Interviewer: The target is glutaredoxin from Bacillales: MSTNPKIVVWSKPGCHYCAEVKSYLEANHYSYENIDVGGNDILRDVLEVKYGIRHVPVVEIGREGKFEGVVEVGLKHLQAALERLQGTVV

The starting antibody Fv, numbered sequentially along its heavy (HC) and light (LC) chains, is: VH: QVQLQQSGPRLVRPSQTLSLTCAISGDSISSSLLPWSWIRQSPSRGLEWLGRTFYNGKWYNDYAVSVKSRITVNPDTSRNQFTLQLNSVTPEDTALYYCAREAPGLFGAALAYWGQGTLVTVSS VL: QSALTQPASVSGSPGQSITISCTGTSSDVSRLEGVSWYQQHPDKAPKVLLYDVSNRASGVSSRFSGSKSGNTASLTISGLQAEDQADYHCSSLDDDGLFVFGGGTKLTVL

Co-folded model of the target and the binder:
């Protein structure tokens, strides 16, 4: 088991809110993988199937068999999701 | 606090370029990930967000689709200001123009600080 | 025609509660991401009231509240006062993170 959560950020180049998410994760020492949806409607179709939305950023967080997708803009939503996953692992 | 002071000509002829300036006090324009926007307002269209600039290691822009082919938003770090340039104007570009700064990312997307507004008339 | 639909006008009497709706009508804005509300008095710049659907900006009275259900966001003003007479604008982010505004609502306090 990884000691850190698995994080995937769905983003596009030049996206301000995507850059905020990445800056926050990096400042707090999280590693993440990036999925670039720029110019790719198929990847936005995947977001729509999974979450009912087509916007970015979307942050997916996996830890110990649990998975959570953060689709709301605003870093407080990402912070809350990370805290929920830490709260389940003392 | 942050204060935004607008300046620029109030009359522009059709086909010319509309140019407006927004001077910033109480913050730096190159503050990382802090967007600086232009919005306009007319009786027929209401409020219309036009575009923004922000710094993240380099300068980025986002522009509304409706004006994307004609708009440029430029930072001027030496004067701590940013400008709107809208090319090839028509009378439909007559509006009250505002500059604004977005809220910090923790608080979500909102236009938190606004300039005083500049009425620009596009007319022969 | 705005991708966010607001009623053109609403009215109320002092002390009443009123609600202004904001409905996303295109696929780009139907989820209403990052909803914010602005109050604008005559000859003044808009002033942010609410952000992220329901959070009040600094100094905004608790008489202003916000909610969202489906593709409709709502601004509610309780205990209506004469100074609440103004234009009210909603905004949302589209799928590319760009602001979209509603057409605005004129509130009249009778």

Designer: Every structure and outcome here is computed by a model, not measured.

Interviewer: What does LC Leu93→Met do?

Designer: Leu93, in CDR-L3, rests against target Tyr17 and Val73. Predicted affinity falls sharply, and the model cannot place the antibody reliably. Branched leucine may fill this spot better than the longer, more flexible methionine.

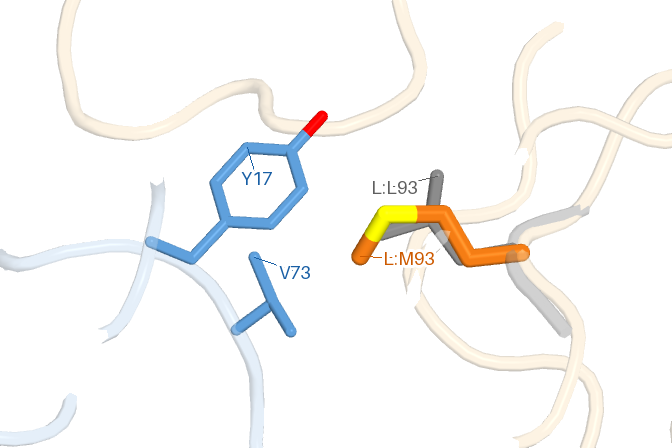
LC Leu93→Met overlaid on the earlier pose, with the old side chain gray, the new one orange, and target Tyr17 and Val73 blue. These views use one predicted model apiece and draw its polar contacts as dashes; the description keeps to bonds found in a majority of the models.

Interviewer: What about HC Gly108→Asp with LC Phe99→Leu?

Designer: Gly108, in CDR-H3, grazes target Val73 and Gly74, while Phe99 brushes target Tyr17. The variant scores far below the incumbent, with no dependable binding geometry. Crowding by a charged aspartate or loss of aromatic support could be responsible.

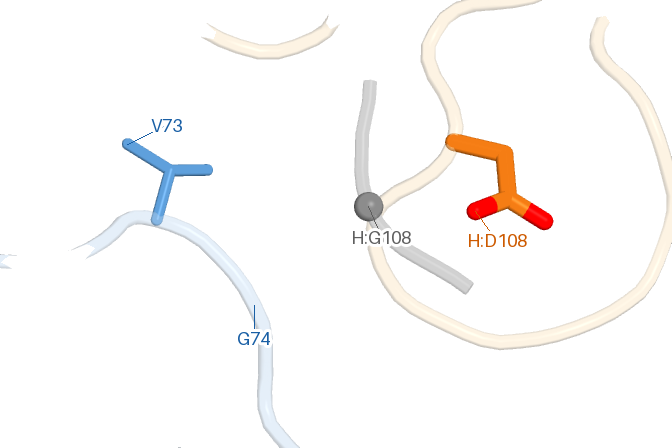
HC Gly108→Asp beside target Val73 and Gly74.

Interviewer: And HC Pro35→Lys?

Designer: This CDR-H1 proline lies against target His16. The variant is far less likely to bind, by the model, and its placement is uncertain. A long, charged lysine probably cannot replace the compact, rigid ring.

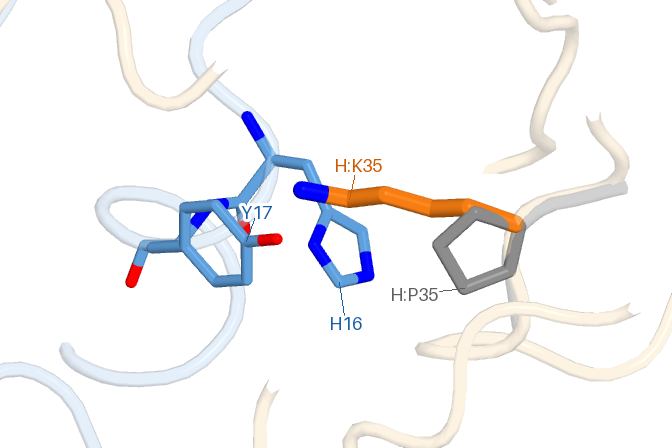
HC Pro35→Lys overlaid on the earlier pose, near target His16 and Tyr17.

Interviewer: How does LC Asp52→Gln fare?

Designer: Asp52, in CDR-L2, forms a salt bridge with target Lys76 and a hydrogen bond to target His77. Glutamine is far inferior by the score, and no convincing complex emerges. Being neutral, it cannot keep the salt bridge, which likely matters here.

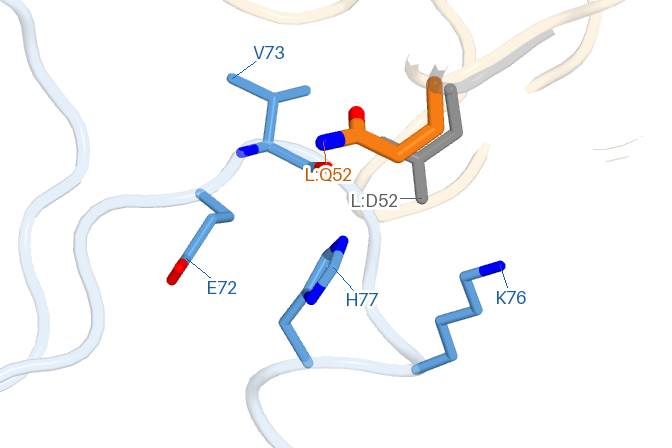
LC Asp52→Gln overlaid on the earlier pose, near target Lys76 and His77.

Interviewer: What happens with HC Gly105→Leu?

Designer: Gly105, in CDR-H3, hydrogen-bonds to target Leu75, backbone to backbone. Predicted affinity drops steeply, and the model finds no trustworthy arrangement. Such a close approach may need glycine's small size or backbone freedom.

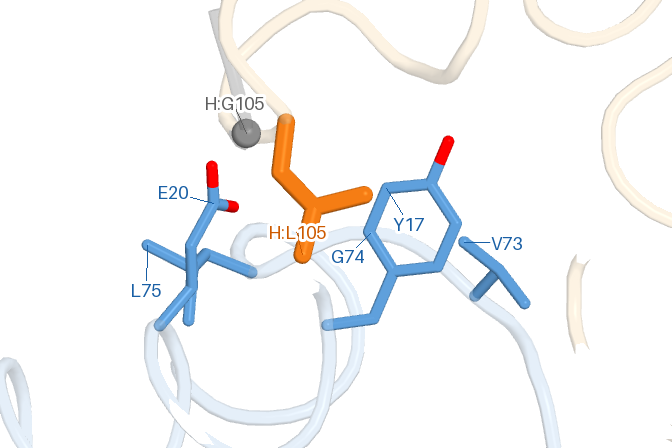
HC Gly105→Leu among target Tyr17, Glu20, Gly74 and Leu75.

Interviewer: And HC Asn56→Tyr?

Designer: Asn56, in CDR-H2, only skims target Ala19. The variant scores below the incumbent. Tyrosine meets target Ala19 and Ser23 and hydrogen-bonds to Glu26, but HC Arg52 loses its hydrogen bond to target Tyr17, while HC Leu106 and LC Glu33 lose packing against target Lys76 and Glu72, respectively. Added bulk at the edge may disturb more valuable contacts elsewhere.

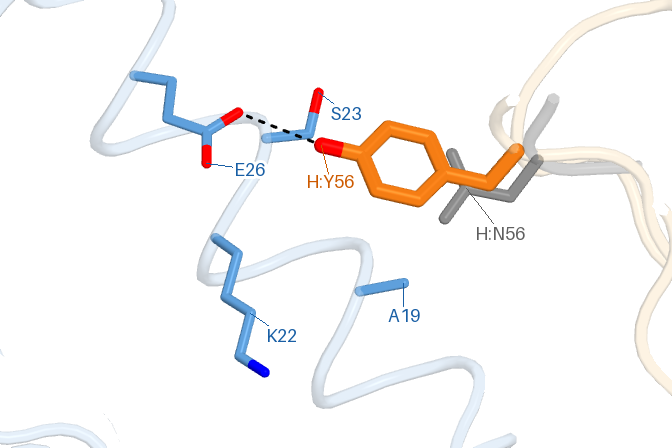
HC Asn56→Tyr near target Ala19, Ser23 and Glu26.

Interviewer: What about HC Leu106→Phe with LC Asn55→Glu?

Designer: Leu106 leans on target Leu75 and Lys76, and Asn55 hydrogen-bonds to that lysine. Predicted affinity rises, and this variant becomes the incumbent. Phenylalanine keeps leucine's contacts and reaches target Gln79, while glutamate forms a salt bridge with Lys76, though LC Glu33 parts from target Glu72. Broader packing, charge pairing or both could explain the gain.

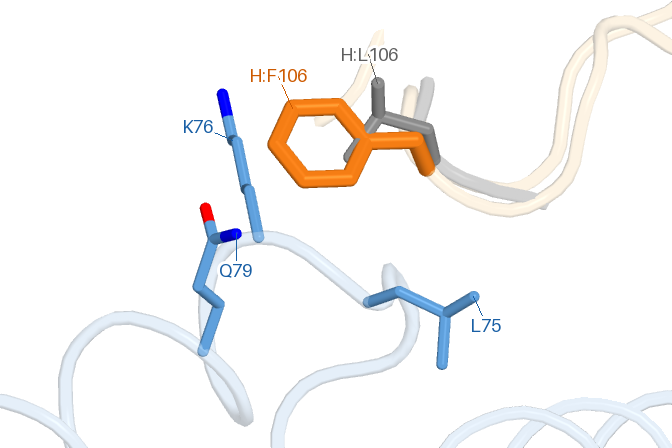
HC Leu106→Phe beside target Leu75, Lys76 and Gln79.

Interviewer: How about HC Phe106→Tyr with HC Gly108→Leu?

Designer: Phe106 covers target Leu75, Lys76 and Gln79; Gly108 sits by target Val73 and Gly74. This pair scores far below the incumbent and cannot be placed with confidence. Both variants replacing Gly108 fare badly, suggesting little room there, but neither isolates it.

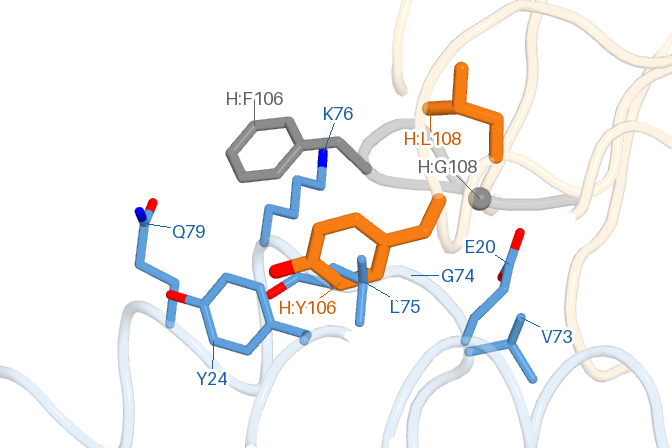
HC Phe106→Tyr and Gly108→Leu overlaid on the earlier pose, near target Val73, Gly74, Leu75, Lys76 and Gln79.

Interviewer: And HC Lys58→Arg?

Designer: Lys58, in CDR-H2, has no consistent contact with the target. Predicted affinity is essentially unchanged, so the incumbent stays. Arginine finds no partner either and keeps the same charge, which probably explains the indifference.

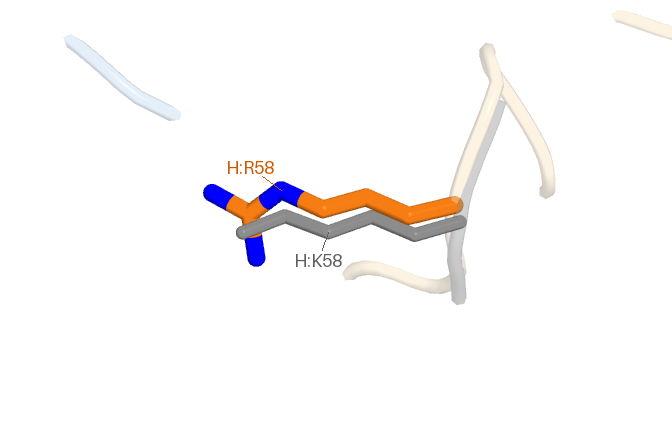
HC Lys58→Arg, with no target residue near enough to draw.

Interviewer: What comes of HC Phe106→Asn with LC Glu55→Arg?

Designer: Both incumbent residues engage target Lys76, the ring by packing and the glutamate by charge. The variant is predicted to bind more weakly. Asparagine hardly reaches target Leu75 and Lys76, and arginine brings its positive charge up against the lysine. Lost packing and repulsion are both plausible causes.

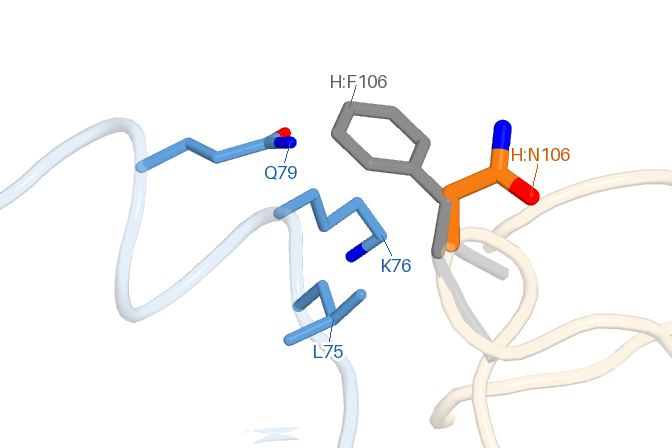
HC Phe106→Asn beside target Leu75, Lys76 and Gln79.

Interviewer: And HC Phe54→His with LC Arg31→Glu?

Designer: Phe54 sits against target His16. Arg31, in CDR-L1, pairs with target Glu48, hydrogen-bonds to the Gly52 backbone and lies along Ile53 and Arg54. Predicted affinity falls a long way. Histidine still meets target His16, but glutamate retains only Ile53, and the bond from HC Arg52 to target Tyr17 disappears. Charge reversal near Glu48 is a likely cause, though histidine may contribute.

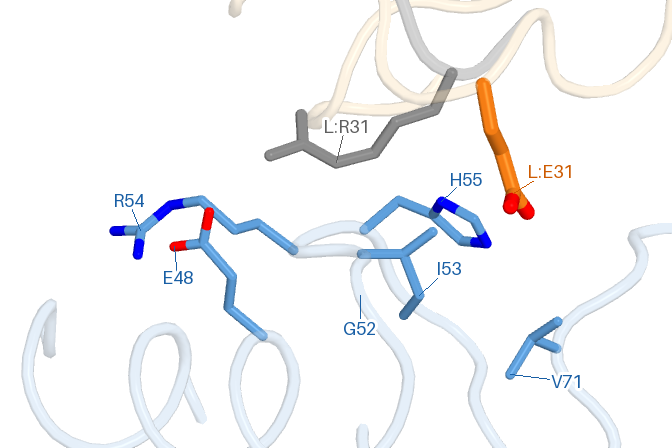
LC Arg31→Glu near target Glu48, Gly52, Ile53 and Arg54.

Interviewer: What about LC Glu55→Ser with LC Asp95→Glu?

Designer: Glu55 pairs with target Lys76. Asp95, in CDR-L3, touches target Arg54 and His55, and its backbone hydrogen-bonds to target Arg44. The variant is inferior by the score. Serine trades the salt bridge for a hydrogen bond, and Glu95 keeps only Arg54. The missing charge or a poorer fit of the longer acid could account for it.

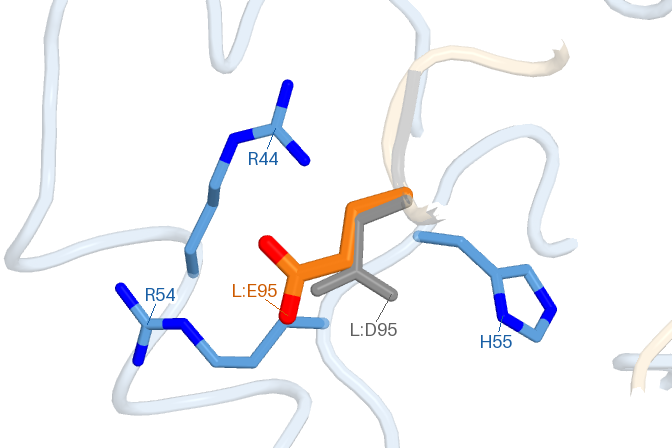
LC Asp95→Glu near target Arg44, Arg54 and His55.

Interviewer: How does HC Ala109→Gly fare?

Designer: Ala109, in CDR-H3, nestles against target Tyr17. The variant is predicted to bind far more weakly. Glycine scarcely contacts the ring, and LC Asp96 loses its salt bridge to target Lys12, although LC Arg31 gains packing against target Gly52. Alanine's methyl group may both support the tyrosine and steady the loop.

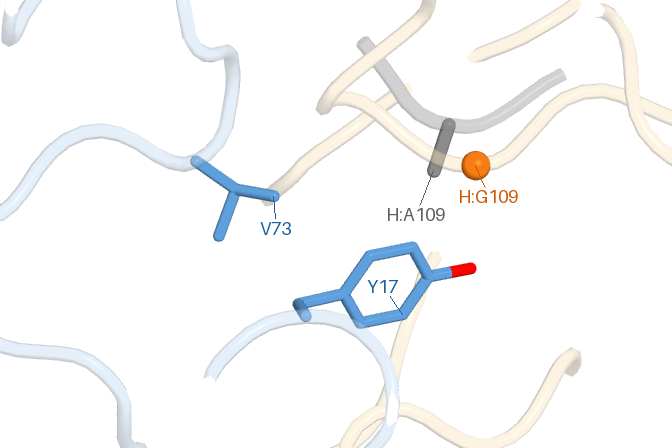
HC Ala109→Gly beside target Tyr17 and Val73.

Interviewer: And LC Glu33→Asn?

Designer: Glu33, in CDR-L1, lies against target His55 and Val73, hydrogen-bonding to the histidine and to the valine's backbone. The variant scores above the incumbent and replaces it. Asparagine keeps all of this except the His55 hydrogen bond, and LC Arg31 gains packing against target Gly52. The contacts alone hardly explain the gain; removing negative charge near target Glu72 may help.

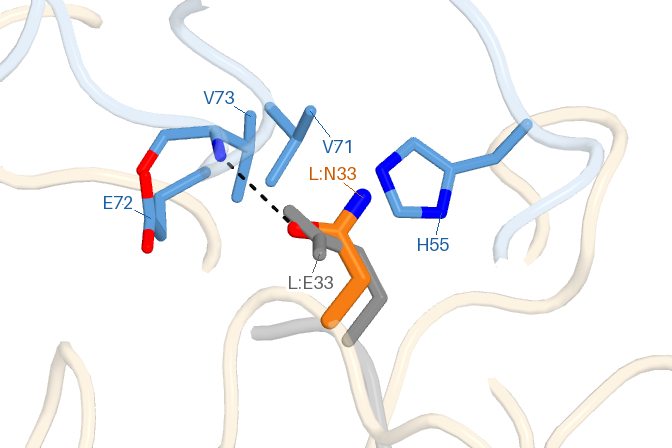
LC Glu33→Asn near target His55, Glu72 and Val73.

Interviewer: What does LC Leu32→Arg do?

Designer: Leu32 makes no lasting contact with the target. Predicted affinity falls. Arginine presses against target His55 and hydrogen-bonds to it, but LC Asn33 loses its packing there and LC Arg31 lets go of target Gly52. The newcomer seems to displace its neighbours.

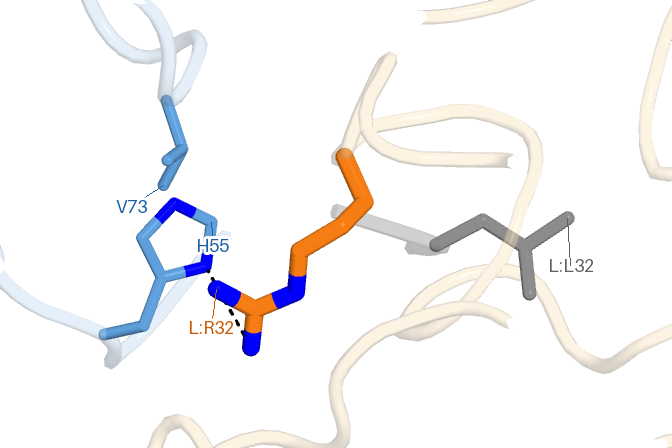
LC Leu32→Arg near target His55 and Val73.

Interviewer: Which design is best overall?

Designer: The one carrying HC Leu106→Phe, LC Asn55→Glu and LC Glu33→Asn. Its interface is confidently modelled, and it is predicted to bind far more tightly than the starting antibody. Its sequence is: VH: QVQLQQSGPRLVRPSQTLSLTCAISGDSISSSLLPWSWIRQSPSRGLEWLGRTFYNGKWYNDYAVSVKSRITVNPDTSRNQFTLQLNSVTPEDTALYYCAREAPGFFGAALAYWGQGTLVTVSS VL: QSALTQPASVSGSPGQSITISCTGTSSDVSRLNGVSWYQQHPDKAPKVLLYDVSERASGVSSRFSGSKSGNTASLTISGLQAEDQADYHCSSLDDDGLFVFGGGTKLTVL

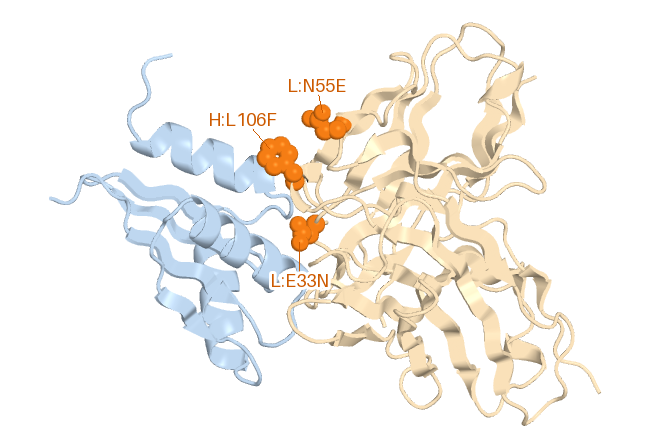
The whole final complex, with the target pale blue, the binder pale orange and the mutated side chains as orange spheres.

Interviewer: What does this target want from a binder?

Designer: The predictions favor a snug fit around target His16 and Tyr17: nonpolar packing from HC Leu33, Pro35, Phe54 and Ala109 and LC Leu93, with hydrogen bonds from HC Arg52 and Glu102. Along target Val73 to Leu75, they favor neutral asparagine at LC 33 and glycine at HC 105, probably also at HC 108.

Around target Lys76, they favor aspartate at LC 52. Paired mutations also point, less certainly, to glutamate at LC 55 and phenylalanine at HC 106 there, and to keeping LC Arg31 and Asp95 near target Arg54. LC Asp96 supplies an acid for target Lys12 and Arg44.

By the model, avoid enlarging those glycines, reshaping the close packing at His16 and Tyr17, putting like charges together, or adding peripheral contacts at the expense of established ones.